Q: The target is 39S ribosomal protein L45 from Thermodesulfobacteriota, possibly just one domain: MTFDPAPGGWGAGNYVPSGASASPAVSWPPGFDPEEFLKGATTIYTRLQTSWDKRDIEDIRMFTSPEVFAEIQRQAKEDPTPGKTELLMINPSIVEARDVGNQTVVSVRYDVTLREDTDTVAKQVLELWHFSRDRNNPNDFWMLEGIQQME

The starting nanobody, numbered sequentially, is: QVQLVESGGGSVQAGGSLRLSCAASGQITDRLLVGWFRQAPGKEREGVAALTWSGGSTYYADSVKGRFTVSLDNAKNTVYLQMNSLKPEDTALYYCAAAKGKFGGPFFLEGYDYWGQGTQVTVSA

Predicted structure:
């Protein structure tokens, strides 16, 4: 993303996956389809970046938690000028998918190559995104609950 | 792997009613999101109504609340859009669509993986 995620992240706490393995998760929650999820994860990354570039904050509200949305809105007020981002590569991978209390949480590592505005040099962005849904309501939409910068 | 076929479109005078049907086949799960969208000539496609296959949640655009009702007949694998108190501005090509993943909200077009061919609704003054 071309907005600034805090180093410790935002949203529902500063979550760090219990396993830092790059390997695919050994098991998934019942009914979870990782290929289907990653397709959606790529689409939502592109949508968030596009809406951020346009400063279309109302679009972003539709799929972010109140905590994540509030920070994006704050940054938009501080930097209201629309931007232009070329997404050259988006490589998401699921780090962890688990049930935590009443939530299903899916943590996604994004390895993104992008170019901002008129820059001639592409840069790599590594982020960890946390999606959640009520475990007892599998019909709910996935909500972006946290964004962390990765080292 | 989900196929959708709309039917029930036609012409009606303002104030009238129509019921659209969306027959679904293929890999249907309880979490499938089915949405109705419409596109008038020269306008962007817009969301109208949506439901989850389990029947727990329904969603409506503000312009149709109180006039349109979306429902599911699970035995027939068919989603209905009951349209009452129709207005000339409801004239459009109506599409049924389905999403397996649930990102971006009920009317996020890019989140819908499967689309029907559309059925025309024409409302005369």
């Amino acid at each position: 993303m071309t907005f600034d995620p805090a180093p410790g992240g935002w949203g529902a706490g500063n979550y760090v996956p219990s396993g830092a393995s790059a390997s695919p998760a050994v098991s998934w929650p019942p009914g979870f389809d990782p290929e289907e999820f990653l397709k959606g994860a790529t689409t939502i990354y592109t949508r968030l970046q596009t809406s951020w570039d346009k400063r279309d904050i109302e679009d972003i509200r539709m799929f972010t938690s109140p905590e994540v949305f509030a920070e994006i809105q704050r940054q938009a007020k501080e930097d209201p000028t629309p931007g232009k981002t070329e997404l050259l590569m988006i490589n998401p991978s699921i780090v962890e998918a688990r049930d935590v209390g009443n939530q299903t949480v899916v943590s996604v590592r994004y390895d993104v190559t992008l170019r901002e505005d008129t820059d001639t040099v592409a840069k790599q962005v590594l982020e960890l995104w946390h999606f959640s849904r009520d475990r007892n309501n599998p019909n709910d939409f996935w909500m972006l609950e946290g964004i962390q910068q990765m080292e | 792997q989900v196929q959708l076929v709309e039917s029930g479109g036609g012409s009606v005078q303002a104030g009238g009613s129509l019921r659209l049907s969306c027959a679904a086949s293929g890999q249907i799960t309880d979490r499938l999101l089915v949405g109705w969208f419409r596109q008038a000539p020269g306008k962007e496609r817009e969301g109208v109504a949506a439901l989850t296959w389990s029947g727990g949640s329904t969603y409506y655009a503000d312009s149709v609340k109180g006039r349109f009702t979306v429902s599911l007949d699970n035995a027939k694998n068919t989603v209905y859009l009951q349209m009452n108190s129709l207005k000339p501005e409801d004239t459009a090509l109506y599409y049924c669509a389905a999403a397996k993943g649930k990102f971006g909200g009920p009317f996020f077009l890019e989140g819908y993986d499967y689309w029907g061919q559309g059925t025309q609704v024409t409302v005369s003054a």

A: Every structure and binding effect here is computed rather than measured.

Q: Binder R31, in CDR1, hydrogen-bonds to the backbone of target G31 and lies near target R133. Binder G105, in CDR3, grazes target F141. Does R31L/G105S impair predicted binding?

A: No, it improves greatly, and this variant becomes the parent. L31 has no lasting contact, while S105 brushes target M62, F63 and F141. Binder K102 loses a hydrogen bond to target N139, but binder K100, G104 and F108 gain contacts with target E36, W142 and F63, respectively. Relieved charge repulsion or a better-seated CDR3 could be responsible; this comparison cannot separate them.

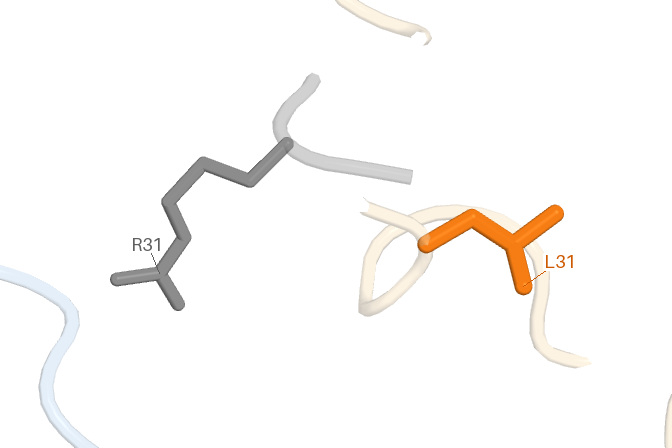
R31L, with no target residue near enough to draw; close-ups show old side chains gray, new ones orange and target residues blue. Dashes in these pictures mark polar contacts in a single prediction; only those that persist from model to model count as bonds in the text.

Q: Binder S54, in CDR2, now only skims target N139. Does S54G raise, lower or preserve predicted binding?

A: It raises it, and the mutation joins the parent. G54 makes no consistent target contact, so the contacts do not explain the gain.

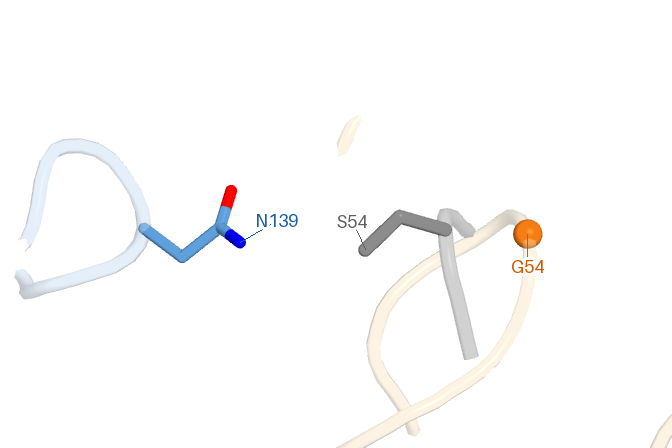
S54G beside target N139.

Q: Binder G111, in CDR3, lightly touches target T43. If G111T were the only difference from the parent, would predicted binding remain the same?

A: No, it would decrease sharply. T111 finds no steady partner. The binder loses K100's salt bridge to target E36 and G104's backbone hydrogen bond to target W142, while its F108 trades target T43 for D59 and M62. The loop may need a shape that glycine allows and branched threonine resists.

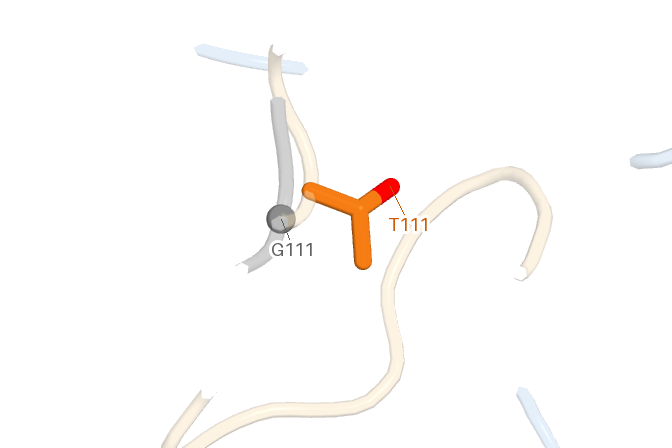
G111T, with no target residue in drawing range.

Q: In CDR3, F103 nestles against target F37, G40, I44, F131 and W142, and F108 against target T43, I44, R47 and F63. In which direction does F103D/F108L push predicted binding?

A: Steeply downward, with no reliable pose. Burying aspartate among hydrophobic residues is probably costly, and leucine offers less surface than phenylalanine, but their shares are unknown.

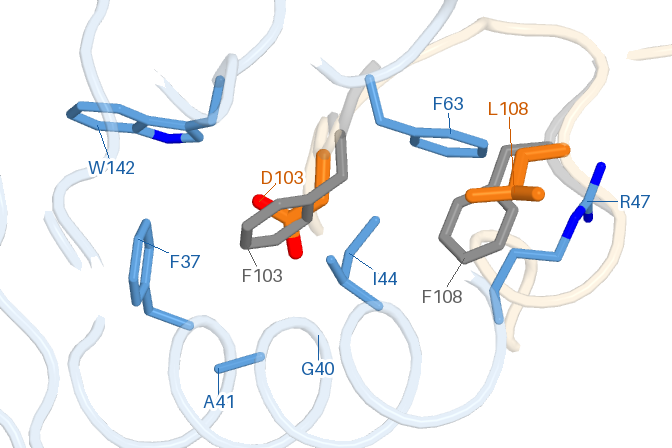
F103D/F108L overlaid on the parent's pose, near target F37, I44, R47, F63 and W142.

Q: Binder G104 pairs backbone to backbone with target W142, and binder F108 leans on the target helix around I44. Does G104A/F108V impair predicted binding?

A: Yes, severely, and the binder cannot be placed with confidence. Alanine might restrict the backbone, or valine might be too short to replace the ring.

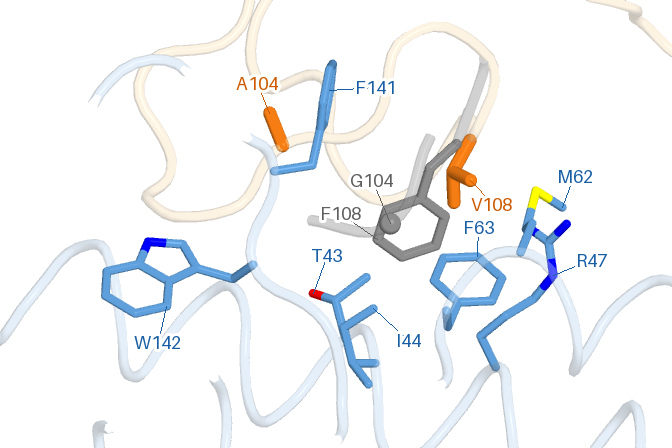
G104A/F108V overlaid on the parent's pose, near target I44, R47, F63 and W142.

Q: Binder E110, in CDR3, forms a salt bridge with target R47. Does E110K raise, lower or preserve predicted binding?

A: It lowers it. K110 rests against R47 and approaches target K54, both positive. Binder D30, L32 and D113 pick up target K39, E36 and T43, respectively, but binder K100 leaves E36 and S105 leaves target M62. Exchanging attraction for repulsion probably shifts the pose.

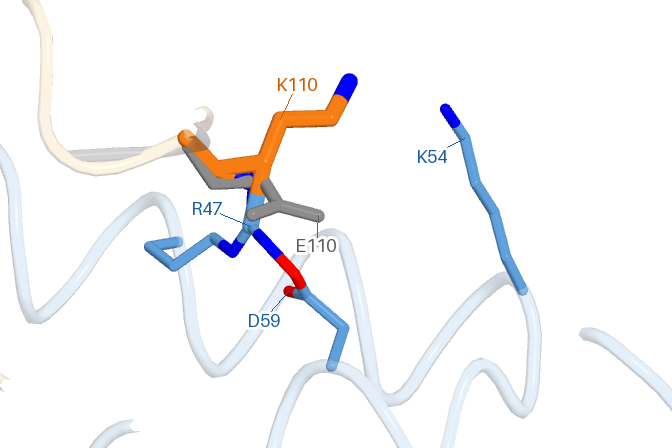
E110K, with the parent overlaid on the new pose, near target R47, K54 and D59.

Q: Binder Y59, in CDR2, lies against target F141, and binder E110 pairs with target R47. With Y59V/E110Q as the only difference, would predicted binding remain the same?

A: No, it would fall a long way, leaving no trustworthy pose. Valine gives up an aromatic contact and glutamine cannot form a salt bridge. Either loss could matter.

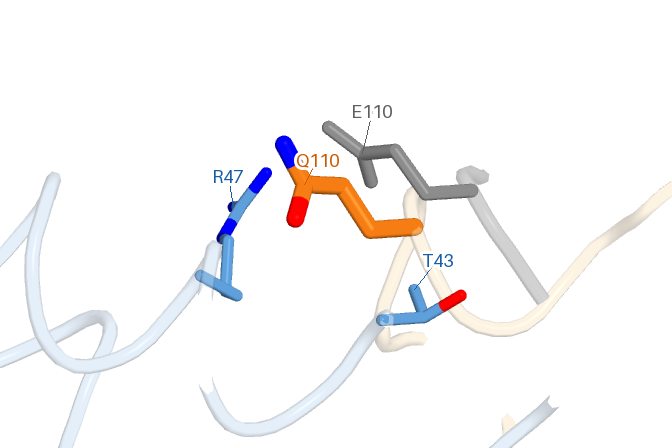
E110Q beside target T43 and R47.

Q: The parent's S105 sits against target M62. In which direction does the reversion S105G push predicted binding?

A: Strongly downward. G105 only grazes target M62 and F141, and binder K100 loses its salt bridge to target E36. This isolates serine's value in the parent. It may steady CDR3 through its small contact and by being less flexible than glycine.

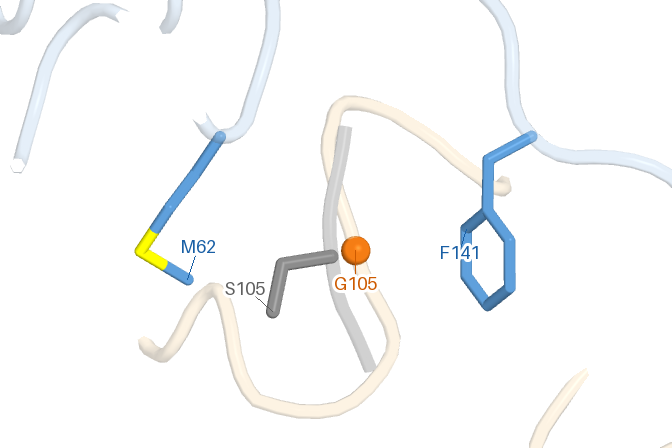
S105G beside target M62 and F141.

Q: Binder S105 and F108 touch the neighboring target residues M62 and F63, respectively. Does S105V/F108R impair predicted binding?

A: Yes, badly, and no dependable pose emerges. Arginine would bring positive charge to a largely hydrophobic patch beside target R47, and valine could crowd serine's place. Neither can be blamed alone.

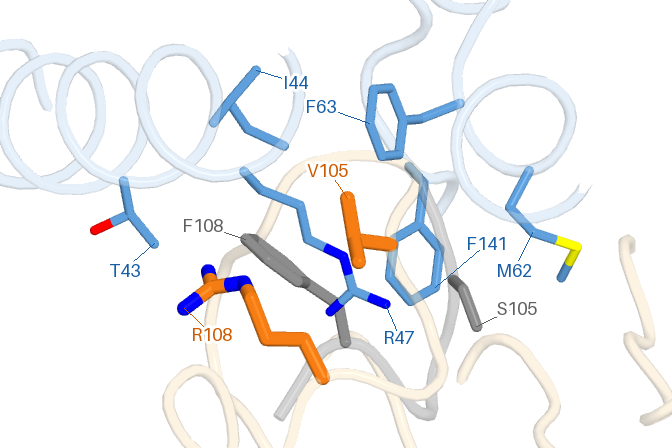
S105V/F108R near target I44, R47, M62, F63 and F141.

Q: Binder K100, in CDR3, has the salt bridge to target E36, and binder G104 the backbone bond to target W142. Does K100N/G104L raise, lower or preserve predicted binding?

A: It lowers it substantially. N100 has no stable contact. L104 keeps the backbone bond and reaches target I44 and F63, but binder F103 loses target F131 and binder S105 loses target M62. The missing charge, leucine displacing its neighbors, or both may outweigh the added packing.

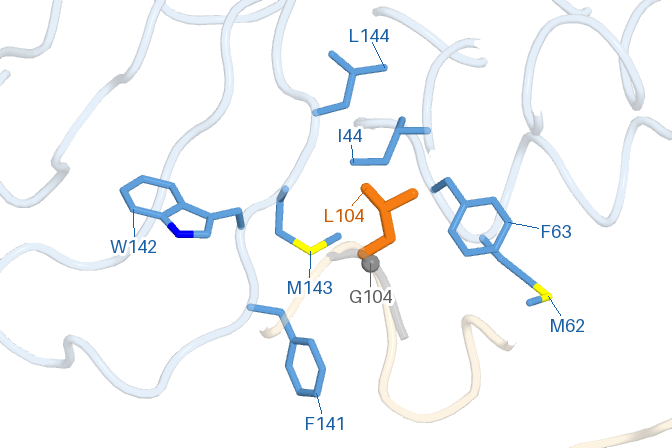
G104L near target I44, M62, F63 and W142.

Q: Binder K100 meets target E36, while binder F108 spans target T43, I44, R47 and F63. If K100Y/F108I were the only difference, would predicted binding remain the same?

A: No, it would drop markedly. Y100 merely brushes target E36, K39 and G40, and I108 contacts only target M62 and F63. A new salt bridge from binder D30 to target K39 apparently cannot offset the lost charge pair and reduced helix packing.

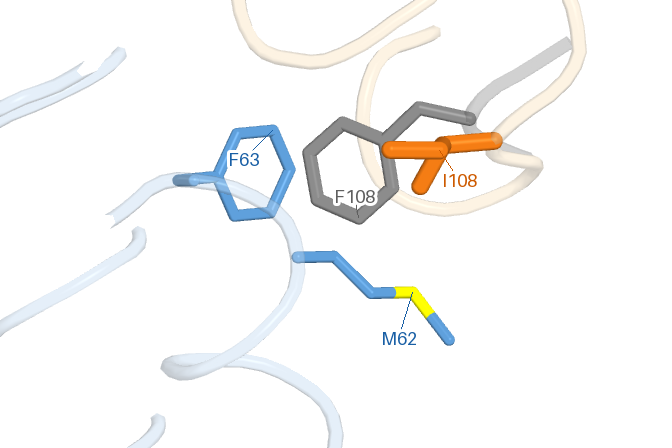
F108I, with the parent overlaid on the new pose, beside target M62 and F63.

Q: Starting from those same contacts with target E36 and the patch around I44, in which direction does K100R/F108K push predicted binding?

A: Far downward, without a credible pose. Arginine could in principle still pair with E36, so lysine near target R47 is the likelier problem, though that is an inference.

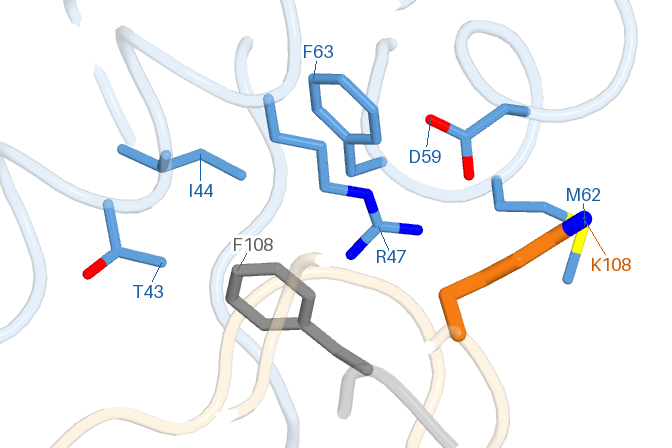
F108K near target I44, R47, D59 and F63.

Q: Binder Y59 covers target F141, and binder F108 fits between target I44, R47 and F63. Does Y59R/F108Y impair predicted binding?

A: Yes, heavily, and the binder's placement is uncertain. Tyrosine keeps the ring at 108, but its hydroxyl may not fit. Alternatively, arginine may be a poor substitute against F141.

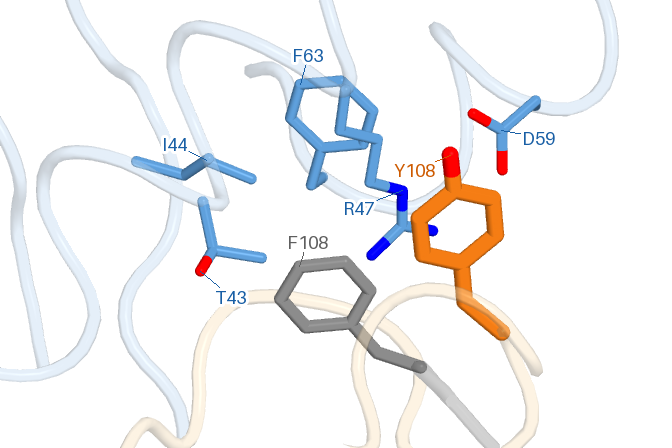
F108Y near target I44, R47, D59 and F63.

Q: Binder F108 and E110 both engage target R47, by packing and by charge. Does F108P/E110S raise, lower or preserve predicted binding?

A: It lowers it greatly, and no convincing pose remains. Proline removes the aromatic ring and constrains the backbone, while serine removes the charge. Any of these could contribute.

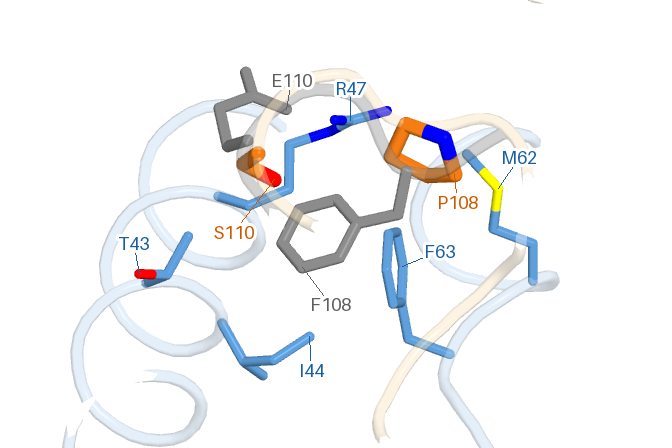
F108P/E110S overlaid on the parent's pose, near target T43, I44, R47 and F63.

Q: Binder F103 occupies the pocket lined by target F37, G40, I44, F131 and W142. With F103V alone, would predicted binding remain the same?

A: No, it would decrease steeply, with no reliable pose. Valine is hydrophobic too, so the pocket probably needs the size and flat shape of a ring.

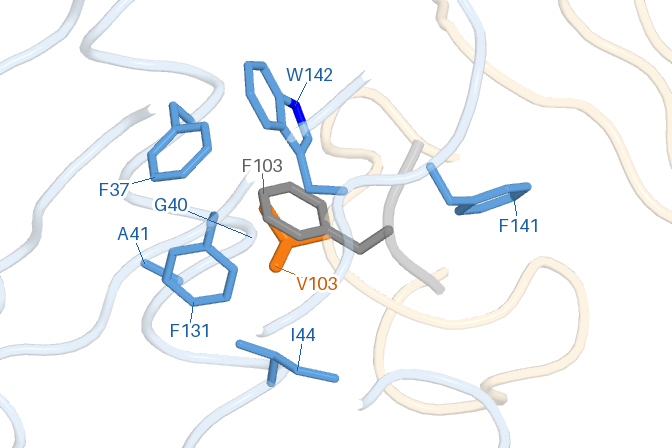
F103V near target F37, G40, I44, F131 and W142.

Q: Which design comes out best?

A: The R31L/S54G/G105S nanobody is predicted to bind far better than the start, with moderate confidence in its interface: QVQLVESGGGSVQAGGSLRLSCAASGQITDLLLVGWFRQAPGKEREGVAALTWGGGSTYYADSVKGRFTVSLDNAKNTVYLQMNSLKPEDTALYYCAAAKGKFGSPFFLEGYDYWGQGTQVTVSA

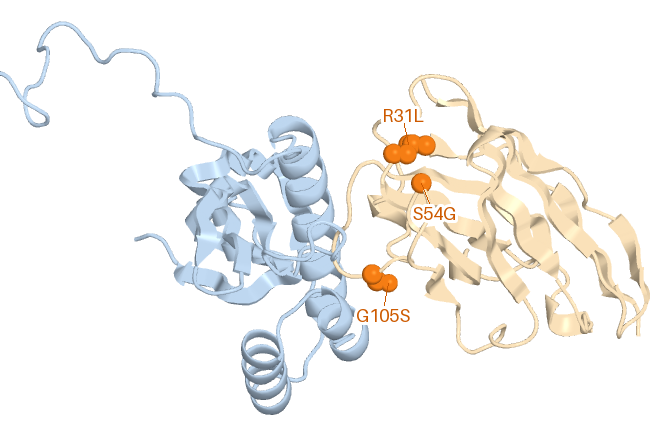
The whole final complex, with the target pale blue, the binder pale orange and side chains differing from the start as orange spheres.

Q: What does this target want from a binder?

A: The predictions favor an interface carried by CDR3. Phenylalanine at binder 103 fills the pocket between the target's F37–I44 helix and W142. Another at 108 covers target T43, I44, R47 and F63. Every replacement there fares poorly, though always alongside a second mutation.

Binder K102 and G104 pair with the backbone of target W142, while binder L33, Y59, K102 and P106 surround target F141. Serine is preferred over glycine at binder 105, and glycine over threonine at 111 and over serine at 54. L31 is retained, but its own contribution is unknown.

The favored charges are complementary: binder K100 with target E36, binder E110 with target R47, and binder D113 with target K39. The predictions argue against shrinking either phenylalanine, putting charge in their hydrophobic sites, placing a positive residue at 110, or disturbing the loop shape that holds these contacts together.